The starting design is a 125-residue nanobody that sits against a largely helical face of a DUF1893 domain-containing protein from Caldiarchaeum subterraneum. All structures and binding effects described here are computed, and none is measured.

Target sequence: MKNSEAGLELLLYDEKAELSKVATRLKEFFMIADDGTVLLKKVYPQGMGRLLVYMIGRVAAKIMGRVSESSFTLGELTLLTGLRGDQLEQLLAANPYIVYVGHGRYRLNTLYLSKILDELQKLYITEQE

Starting nanobody: QVQLQESGGGLVQAGGSLRLSCAASGRTRRIYVVGWFRQAPGKEREFVATILKSFDFTYYTDSVKGRFTISRDNAKNTVYLQMNSLKPDDTAVYYCAASRNIEDILTEEDDYDYWGQGTQVTVSS

A model of the two together, with the target as the first chain:
Amino acid sequence: MKNSEAGLELLLYDEKAELSKVATRLKEFFMIADDGTVLLKKVYPQGMGRLLVYMIGRVAAKIMGRVSESSFTLGELTLLTGLRGDQLEQLLAANPYIVYVGHGRYRLNTLYLSKILDELQKLYITEQE
Amino acid sequence: QVQLQESGGGLVQAGGSLRLSCAASGRTRRIYVVGWFRQAPGKEREFVATILKSFDFTYYTDSVKGRFTISRDNAKNTVYLQMNSLKPDDTAVYYCAASRNIEDILTEEDDYDYWGQGTQVTVSS
Repeated sequence: MKNSEAGLELLLYDEKAELSKVATRLKEFFMIADDGTVLLKKVYPQGMGRLLVYMIGRVAAKIMGRVSESSFTLGELTLLTGLRGDQLEQLLAANPYIVYVGHGRYRLNTLYLSKILDELQKLYITEQE
Repeated sequence: QVQLQESGGGLVQAGGSLRLSCAASGRTRRIYVVGWFRQAPGKEREFVATILKSFDFTYYTDSVKGRFTISRDNAKNTVYLQMNSLKPDDTAVYYCAASRNIEDILTEEDDYDYWGQGTQVTVSS
């Protein structure tokens, strides 16, 4: 398949490299425990910002080999965020930052990682008022 | 101190459209959520839609989903409710509300700190 794939390798996305570029920024929000648990560094209000912090952490934990999936189930997300499942389903369906990967599982679209981090920093870290 | 002013209400025939505006003034920097509620005669005020400040995530009650769209213009400190395919059952006073505390889906009146005066929407058959 090497010759039939000529040029298509430009479509391959190095997710590990992209997360590595922003690791210093990520440490402002969370750390990853040995068992892959995402440990938040601040008390974040429930909502989509907190959801996105967890979803970034999940991808990081997967890349570090601490968990087997880069995705969460809806049930896991309700426990992490405190949001109801019906509220979450509506939010998860209506945005470009979340990818449904089948079997009730959702993961972060890390193509938007830099934009997401910029907004999270505005929301949680750099606001002085 | 935040002041909210609704506008854009009126009389419209069934199937028509209206756009409501909610202009915010005062100390708006910590307004994280804006929502719309409505109250029909003889009924309790009910949640319609909400928009979160960051990421512009939106949430709608089932009866308006697909027909109403909430949006925000940060430069004008204004939130809009575009109402399409209006039905007589949509007739109500529509209220804008805002919350300072939480970037979250807030569907209960108690979650909101500031309220506008309301604007009447009447949908004729």

Numbering runs sequentially along each chain, with no antibody scheme. CDR2 supplies the hydrophobic centre of the interface: Phe55 fills a pocket lined by target Leu52, Tyr97, Ile116, Glu119 and Leu120, and Phe57 covers the adjoining patch around target Met48 and Leu91. On one side, binder Lys53 forms a salt bridge with target Glu127 and binder Tyr32 rests on target Leu123. On the other, binder Tyr59 and Ile105 meet the target helix carrying Gln87, Gln90 and Leu91. Each variant is compared with the parent sequence, meaning the best design so far.

The first variant, F55Q/I102N/E103D, is predicted to destabilize the complex greatly. It has no reliable binding pose, so only the old contacts can guide us. Binder Ile102 and Glu103 merely graze the target, which makes the polar glutamine replacing Phe55 in a mostly hydrophobic pocket the likeliest cause.

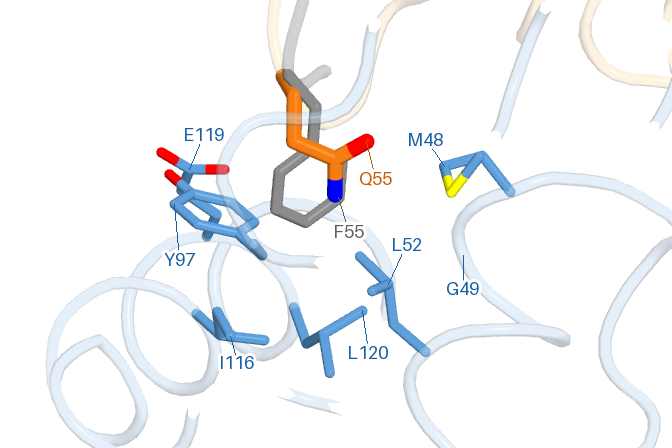
F55Q beside target Leu52, Tyr97 and Leu120, with the old side chain gray, the new one orange and target residues blue. Only one of the repeated predictions is pictured each time, with dashes for its possible hydrogen bonds; the discussion ignores those that don't recur across predictions.

With K53N/F57Y, predicted binding is weaker, and the nanobody's placement is uncertain. Asparagine cannot keep the salt bridge to target Glu127, and tyrosine brings a hydroxyl to the patch around target Met48 and Leu91. Either could be costly.

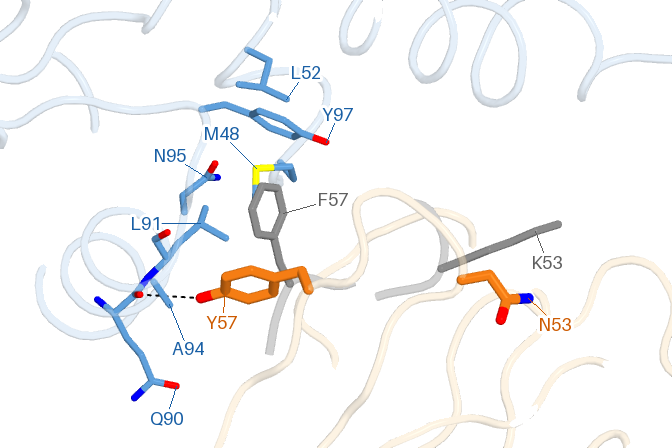
F57Y and K53N, with target Met48, Leu91, Asn95 and Tyr97.

For F57S/R100N/I105P, the predicted effect is strongly negative. No dependable pose emerges. Binder Arg100 has no lasting contact to lose, but Phe57 and Ile105 both touch target Leu91, and shrinking them together may remove more packing than this parent can spare.

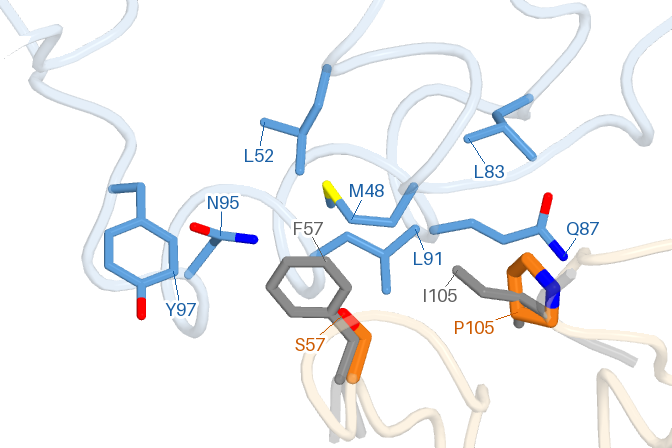
F57S and I105P near target Met48, Gln87 and Leu91.

F55V/Y59R makes predicted binding much weaker. The new geometry is unresolved, but valine is probably too short to fill the pocket at target Leu52 and Leu120. Arginine also replaces the ring lying against target Gln87 and Gln90 with a flexible, charged chain.

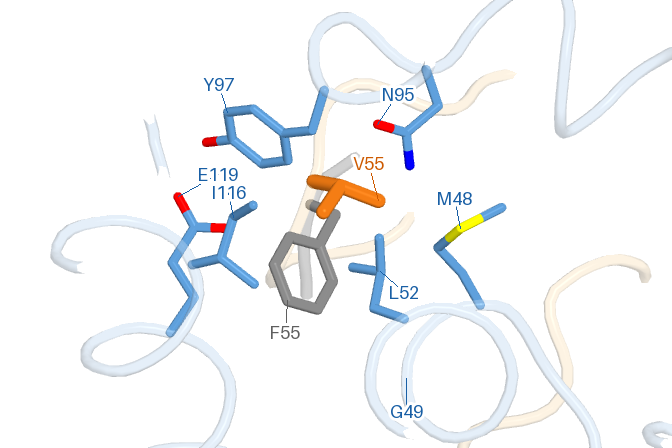
F55V among target Leu52, Tyr97, Ile116 and Glu119.

F55Y/I105M is predicted to destabilize the complex severely, leaving no trustworthy pose. Tyrosine keeps the ring at binder position 55, but its hydroxyl may be hard to bury among the target's leucines. Methionine could also disturb the contact with target Gln87 and Leu91.

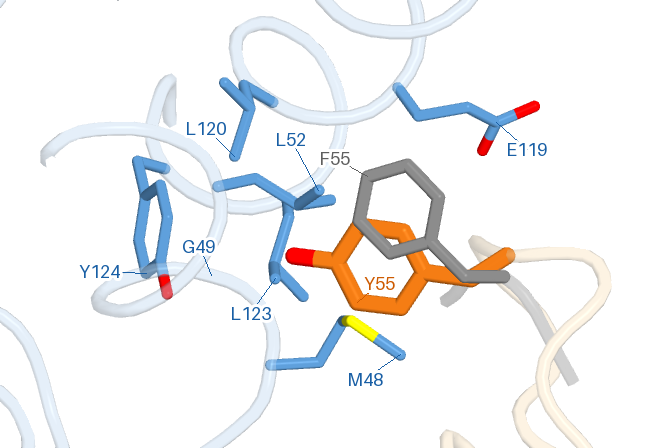
F55Y with target Leu52, Leu120 and Leu123.

With K53R/D56G, predicted binding is much stronger, and this becomes the parent sequence. Arginine preserves the salt bridge to target Glu127. Binder Asp56 had no steady partner, and glycine only brushes target Asn95, but the neighbouring Phe55 gains a backbone hydrogen bond to that residue. Its ring also trades target Ile116 for Gly49 and Leu123. Glycine plausibly lets the CDR2 turn settle better, although the two mutations are not separated.

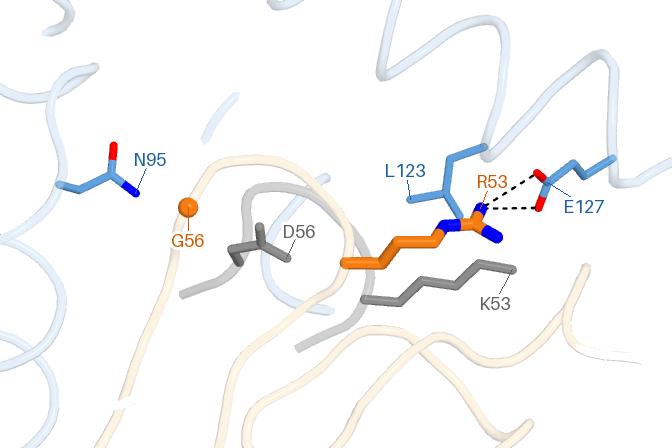
K53R and D56G with target Asn95, Leu123 and Glu127.

F57V/Y59Q/I105W has a large negative predicted effect. Binder Phe57 reaches target Met48, Leu52, Leu91 and Asn95, whereas valine keeps only Met48. Glutamine hardly engages the helix that Tyr59 covered, and tryptophan shifts from target Met48 and Leu91 to the polar Gln87 and Gln90. Together they seem to uncover the hydrophobic patch.

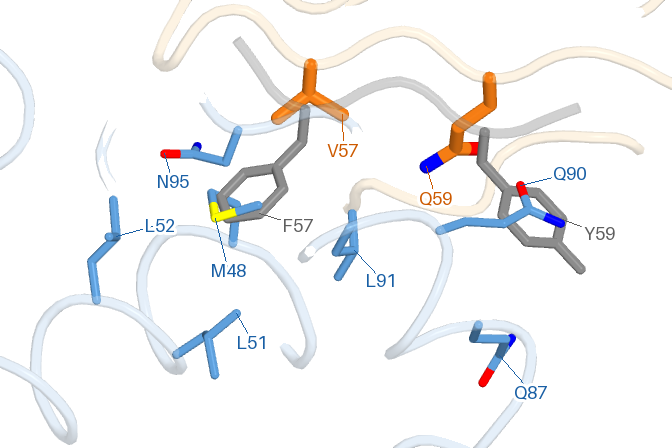
F57V and Y59Q facing target Met48, Gln90 and Leu91.

Predicted binding for R30H/F55P/Y59D is far weaker, and the complex cannot be modelled with confidence. Proline removes the pocket-filling ring and constrains a backbone that was bonded to target Asn95. The other mutations endanger binder Arg30's hydrogen bond to the target Glu127 backbone and Tyr59's hold on the helix.

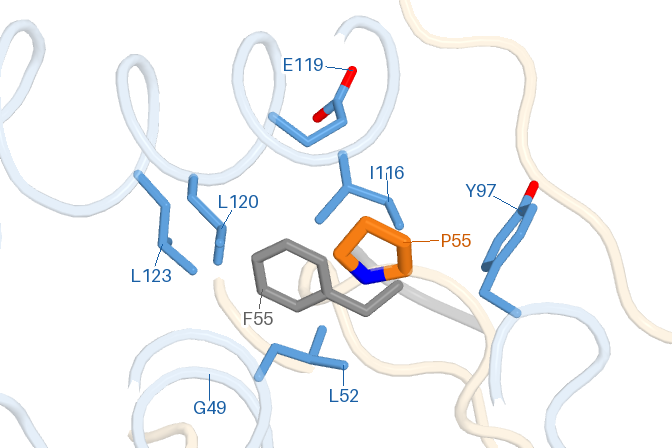
F55P amid target Leu52, Tyr97, Leu120 and Leu123.

Y32I/L52F/T58W is predicted to destabilize the complex substantially. Isoleucine loses Tyr32's hydrogen bond to target Glu127 and most of its contact with Leu123, while phenylalanine at binder position 52 no longer meets target Met48. The tryptophan does reach target Gln90, but apparently that is too little compensation.

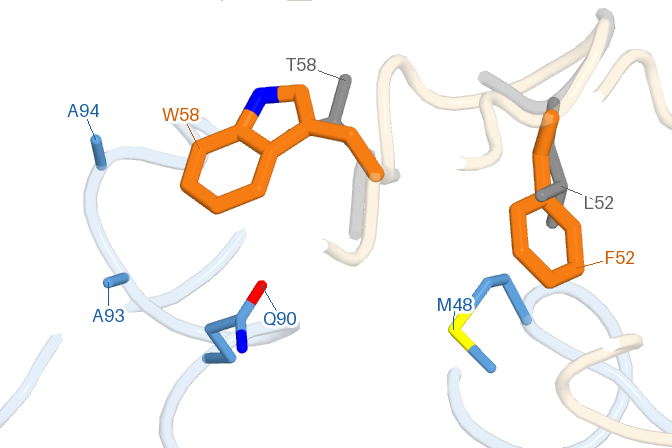
T58W and L52F near target Met48, Gln90 and Ala94.

E103K/I105P/D110S leaves predicted binding essentially unchanged, so the parent stays. Lysine touches target Gln46 but gives up Glu103's backbone hydrogen bond with target Met48. Proline keeps target Leu91 and exchanges Met48 for Gln87, and binder position 110 remains out of contact. Gains and losses appear to cancel.

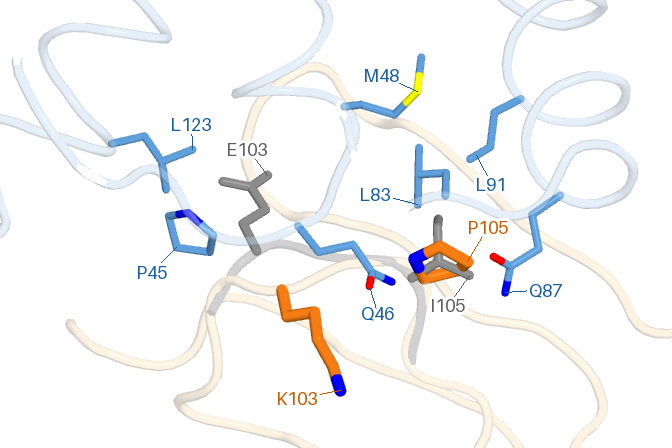
I105P and E103K with target Gln46, Met48, Gln87 and Leu91.

For F57S/E103F/I105P, predicted binding is much weaker, with no well-defined pose. Proline was just tolerated in another combination, so suspicion falls on the loss of binder Phe57's broad packing, on a bulky ring where Glu103 approaches target Met48, or on both.

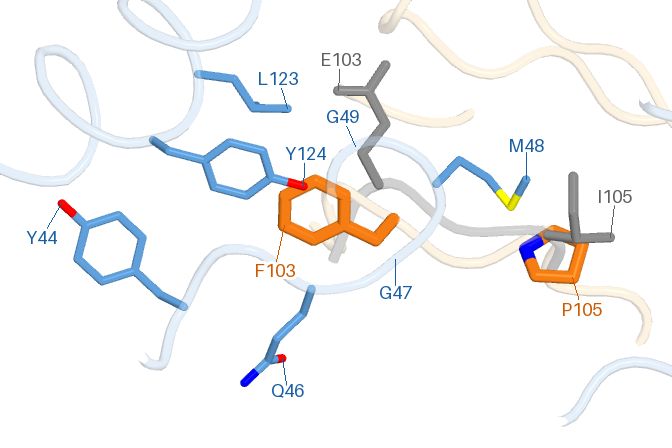
E103F and I105P laid onto the earlier design's pose, with target Gln46, Met48 and Leu123.

G56L/I102L is predicted to stabilize the complex, and both mutations are carried forward. Binder Leu56 lies against target Pro96 and Tyr97 and makes a backbone hydrogen bond to Asn95. Where binder Ile102 only skimmed target Gln46 and Gly47, leucine reaches Leu123 and Tyr124. Either new hydrophobic contact could explain the gain.

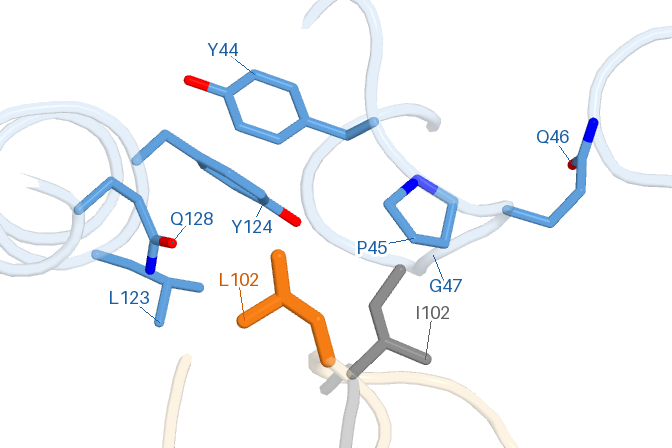
I102L with target Gln46, Gly47, Leu123 and Tyr124.

The predicted effect of F55L/I105P is negative. Leucine retains target Leu52, Leu120 and Leu123 and the backbone bond to Asn95, but loses Gly49, Tyr97 and Glu119. Proline keeps target Leu91 and swaps Met48 for Leu83. Thinner packing may matter in this combination, though neither mutation can be blamed alone.

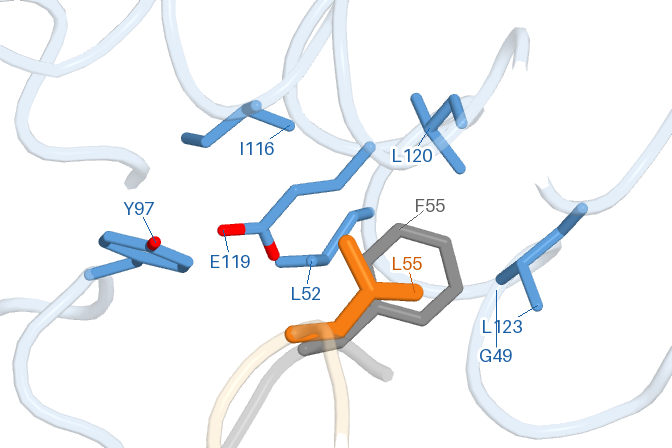
F55L surrounded by target Leu52, Tyr97, Leu120 and Leu123.

F55L/L56G/N101S gives stronger predicted binding and becomes the parent sequence. The contacts do not explain why. Binder Leu55 sits as in the previous variant, Gly56 gives up target Pro96 and Tyr97, Ser101 has no steady partner, and Arg53 loses its salt bridge. One possibility is that leucine at 55 fits better beside a flexible glycine.

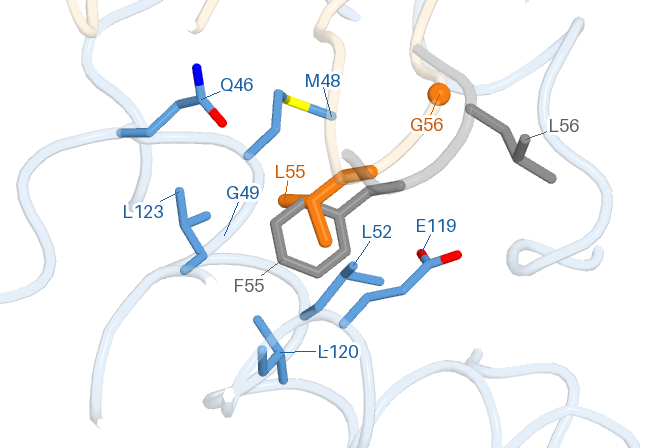
F55L and L56G with target Met48, Leu52, Leu120 and Leu123.

R53K/F57S/I105P has a positive predicted effect, and all three mutations are kept. Lysine restores the salt bridge to target Glu127 and lies along Leu123. Serine retains only target Met48, which binder Leu55 now also touches, and proline preserves the contacts with target Gln87 and Leu91. The F57S/I105P pair appeared in two much poorer variants, so its effect seems to depend on context, perhaps on the remodelled CDR2 turn and binder Leu102.

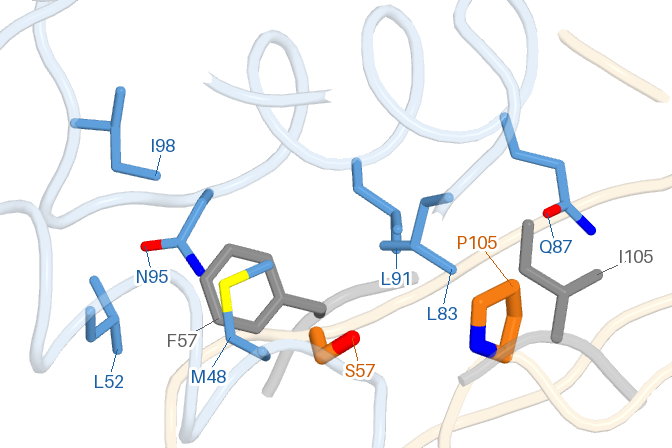
F57S and I105P beside target Met48, Leu52, Gln87 and Leu91.

With Y32H/E103A, predicted binding is far weaker. Histidine loses Tyr32's hydrogen bond to target Gln128 and scarcely reaches Leu123, while binder Arg30 and Lys53 both let go of target Glu127. Binder position 103 is peripheral before and after, so a loosened grip on the target's C-terminal helix is the more visible explanation.

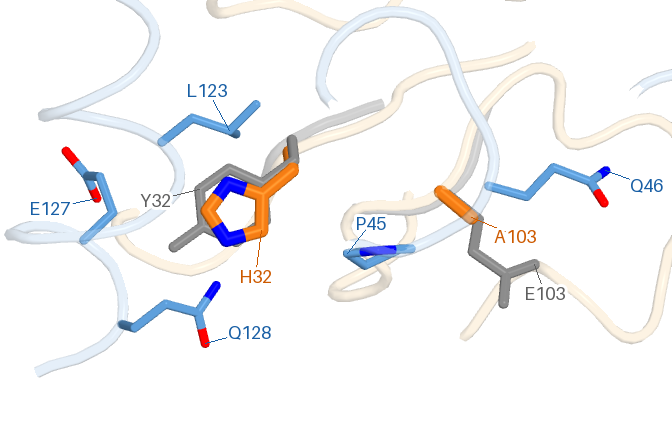
Y32H and E103A with target Gln46, Leu123, Glu127 and Gln128.

Y32H/L55F/D110S is predicted to destabilize the complex. Phenylalanine keeps all of leucine's contacts and adds target Gly49, and binder position 110 still has no partner. Histidine holds target Leu123 but again lacks the bond to Gln128, and binder Arg30 again releases target Glu127. That recurrence implicates Y32H without isolating it.

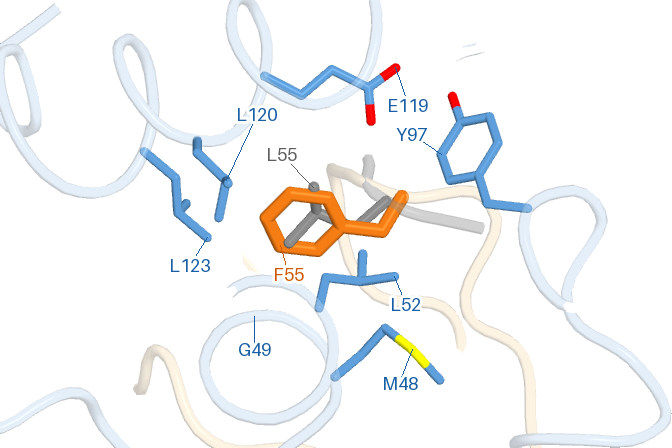
L55F among target Met48, Gly49, Leu52 and Leu120.

For L55G/L102P, the predicted effect is strongly negative, and no reliable pose remains. Glycine would empty the pocket at target Leu52, Leu120 and Leu123. Proline may also distort CDR3 where binder Leu102 meets target Pro45 and Tyr124.

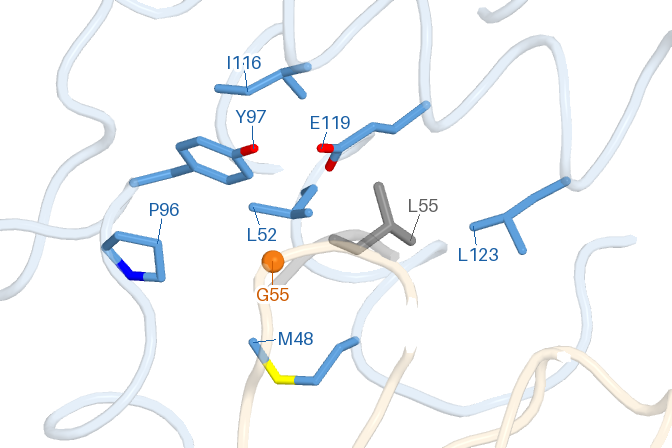
L55G with target Met48, Leu52, Glu119 and Leu123.

The best design overall is the parent sequence produced by R53K/F57S/I105P. It differs from the start by F55L/D56G/F57S/N101S/I102L/I105P, its predicted binding is much stronger, and its interface is modelled with confidence.

Final nanobody: QVQLQESGGGLVQAGGSLRLSCAASGRTRRIYVVGWFRQAPGKEREFVATILKSLGSTYYTDSVKGRFTISRDNAKNTVYLQMNSLKPDDTAVYYCAASRSLEDPLTEEDDYDYWGQGTQVTVSS

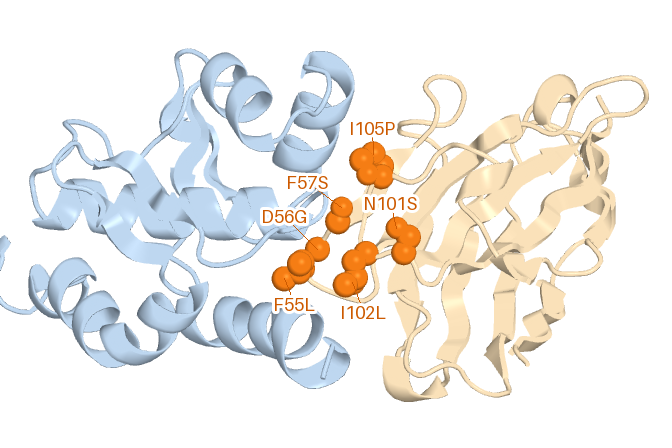
The final complex, with the target pale blue, the binder pale orange and side chains that differ from the start as orange spheres.

Against this target, the predictions favor a sizeable nonpolar side chain at binder position 55, leucine or phenylalanine, seated among target Leu52, Leu120 and Leu123, with the CDR2 backbone hydrogen bonded to Asn95. Glycine at binder position 56 suits that turn, particularly beside Leu55. Along the target's C-terminal helix, they favor binder Tyr32 for packing and hydrogen bonding, a positive side chain at 53 facing target Glu127, and leucine at 102 against target Tyr124. On the opposite edge, binder Tyr59 and a compact nonpolar residue at 105, isoleucine or proline, cover the helix around target Gln87 and Leu91.

The predictions disfavor polar or short side chains and proline at binder position 55, as well as replacing Tyr32 or Tyr59. A small residue at 57 is favored only in the later background, where CDR2 and CDR3 have already changed. Because every variant combines mutations, these preferences are best read as belonging to combinations of residues.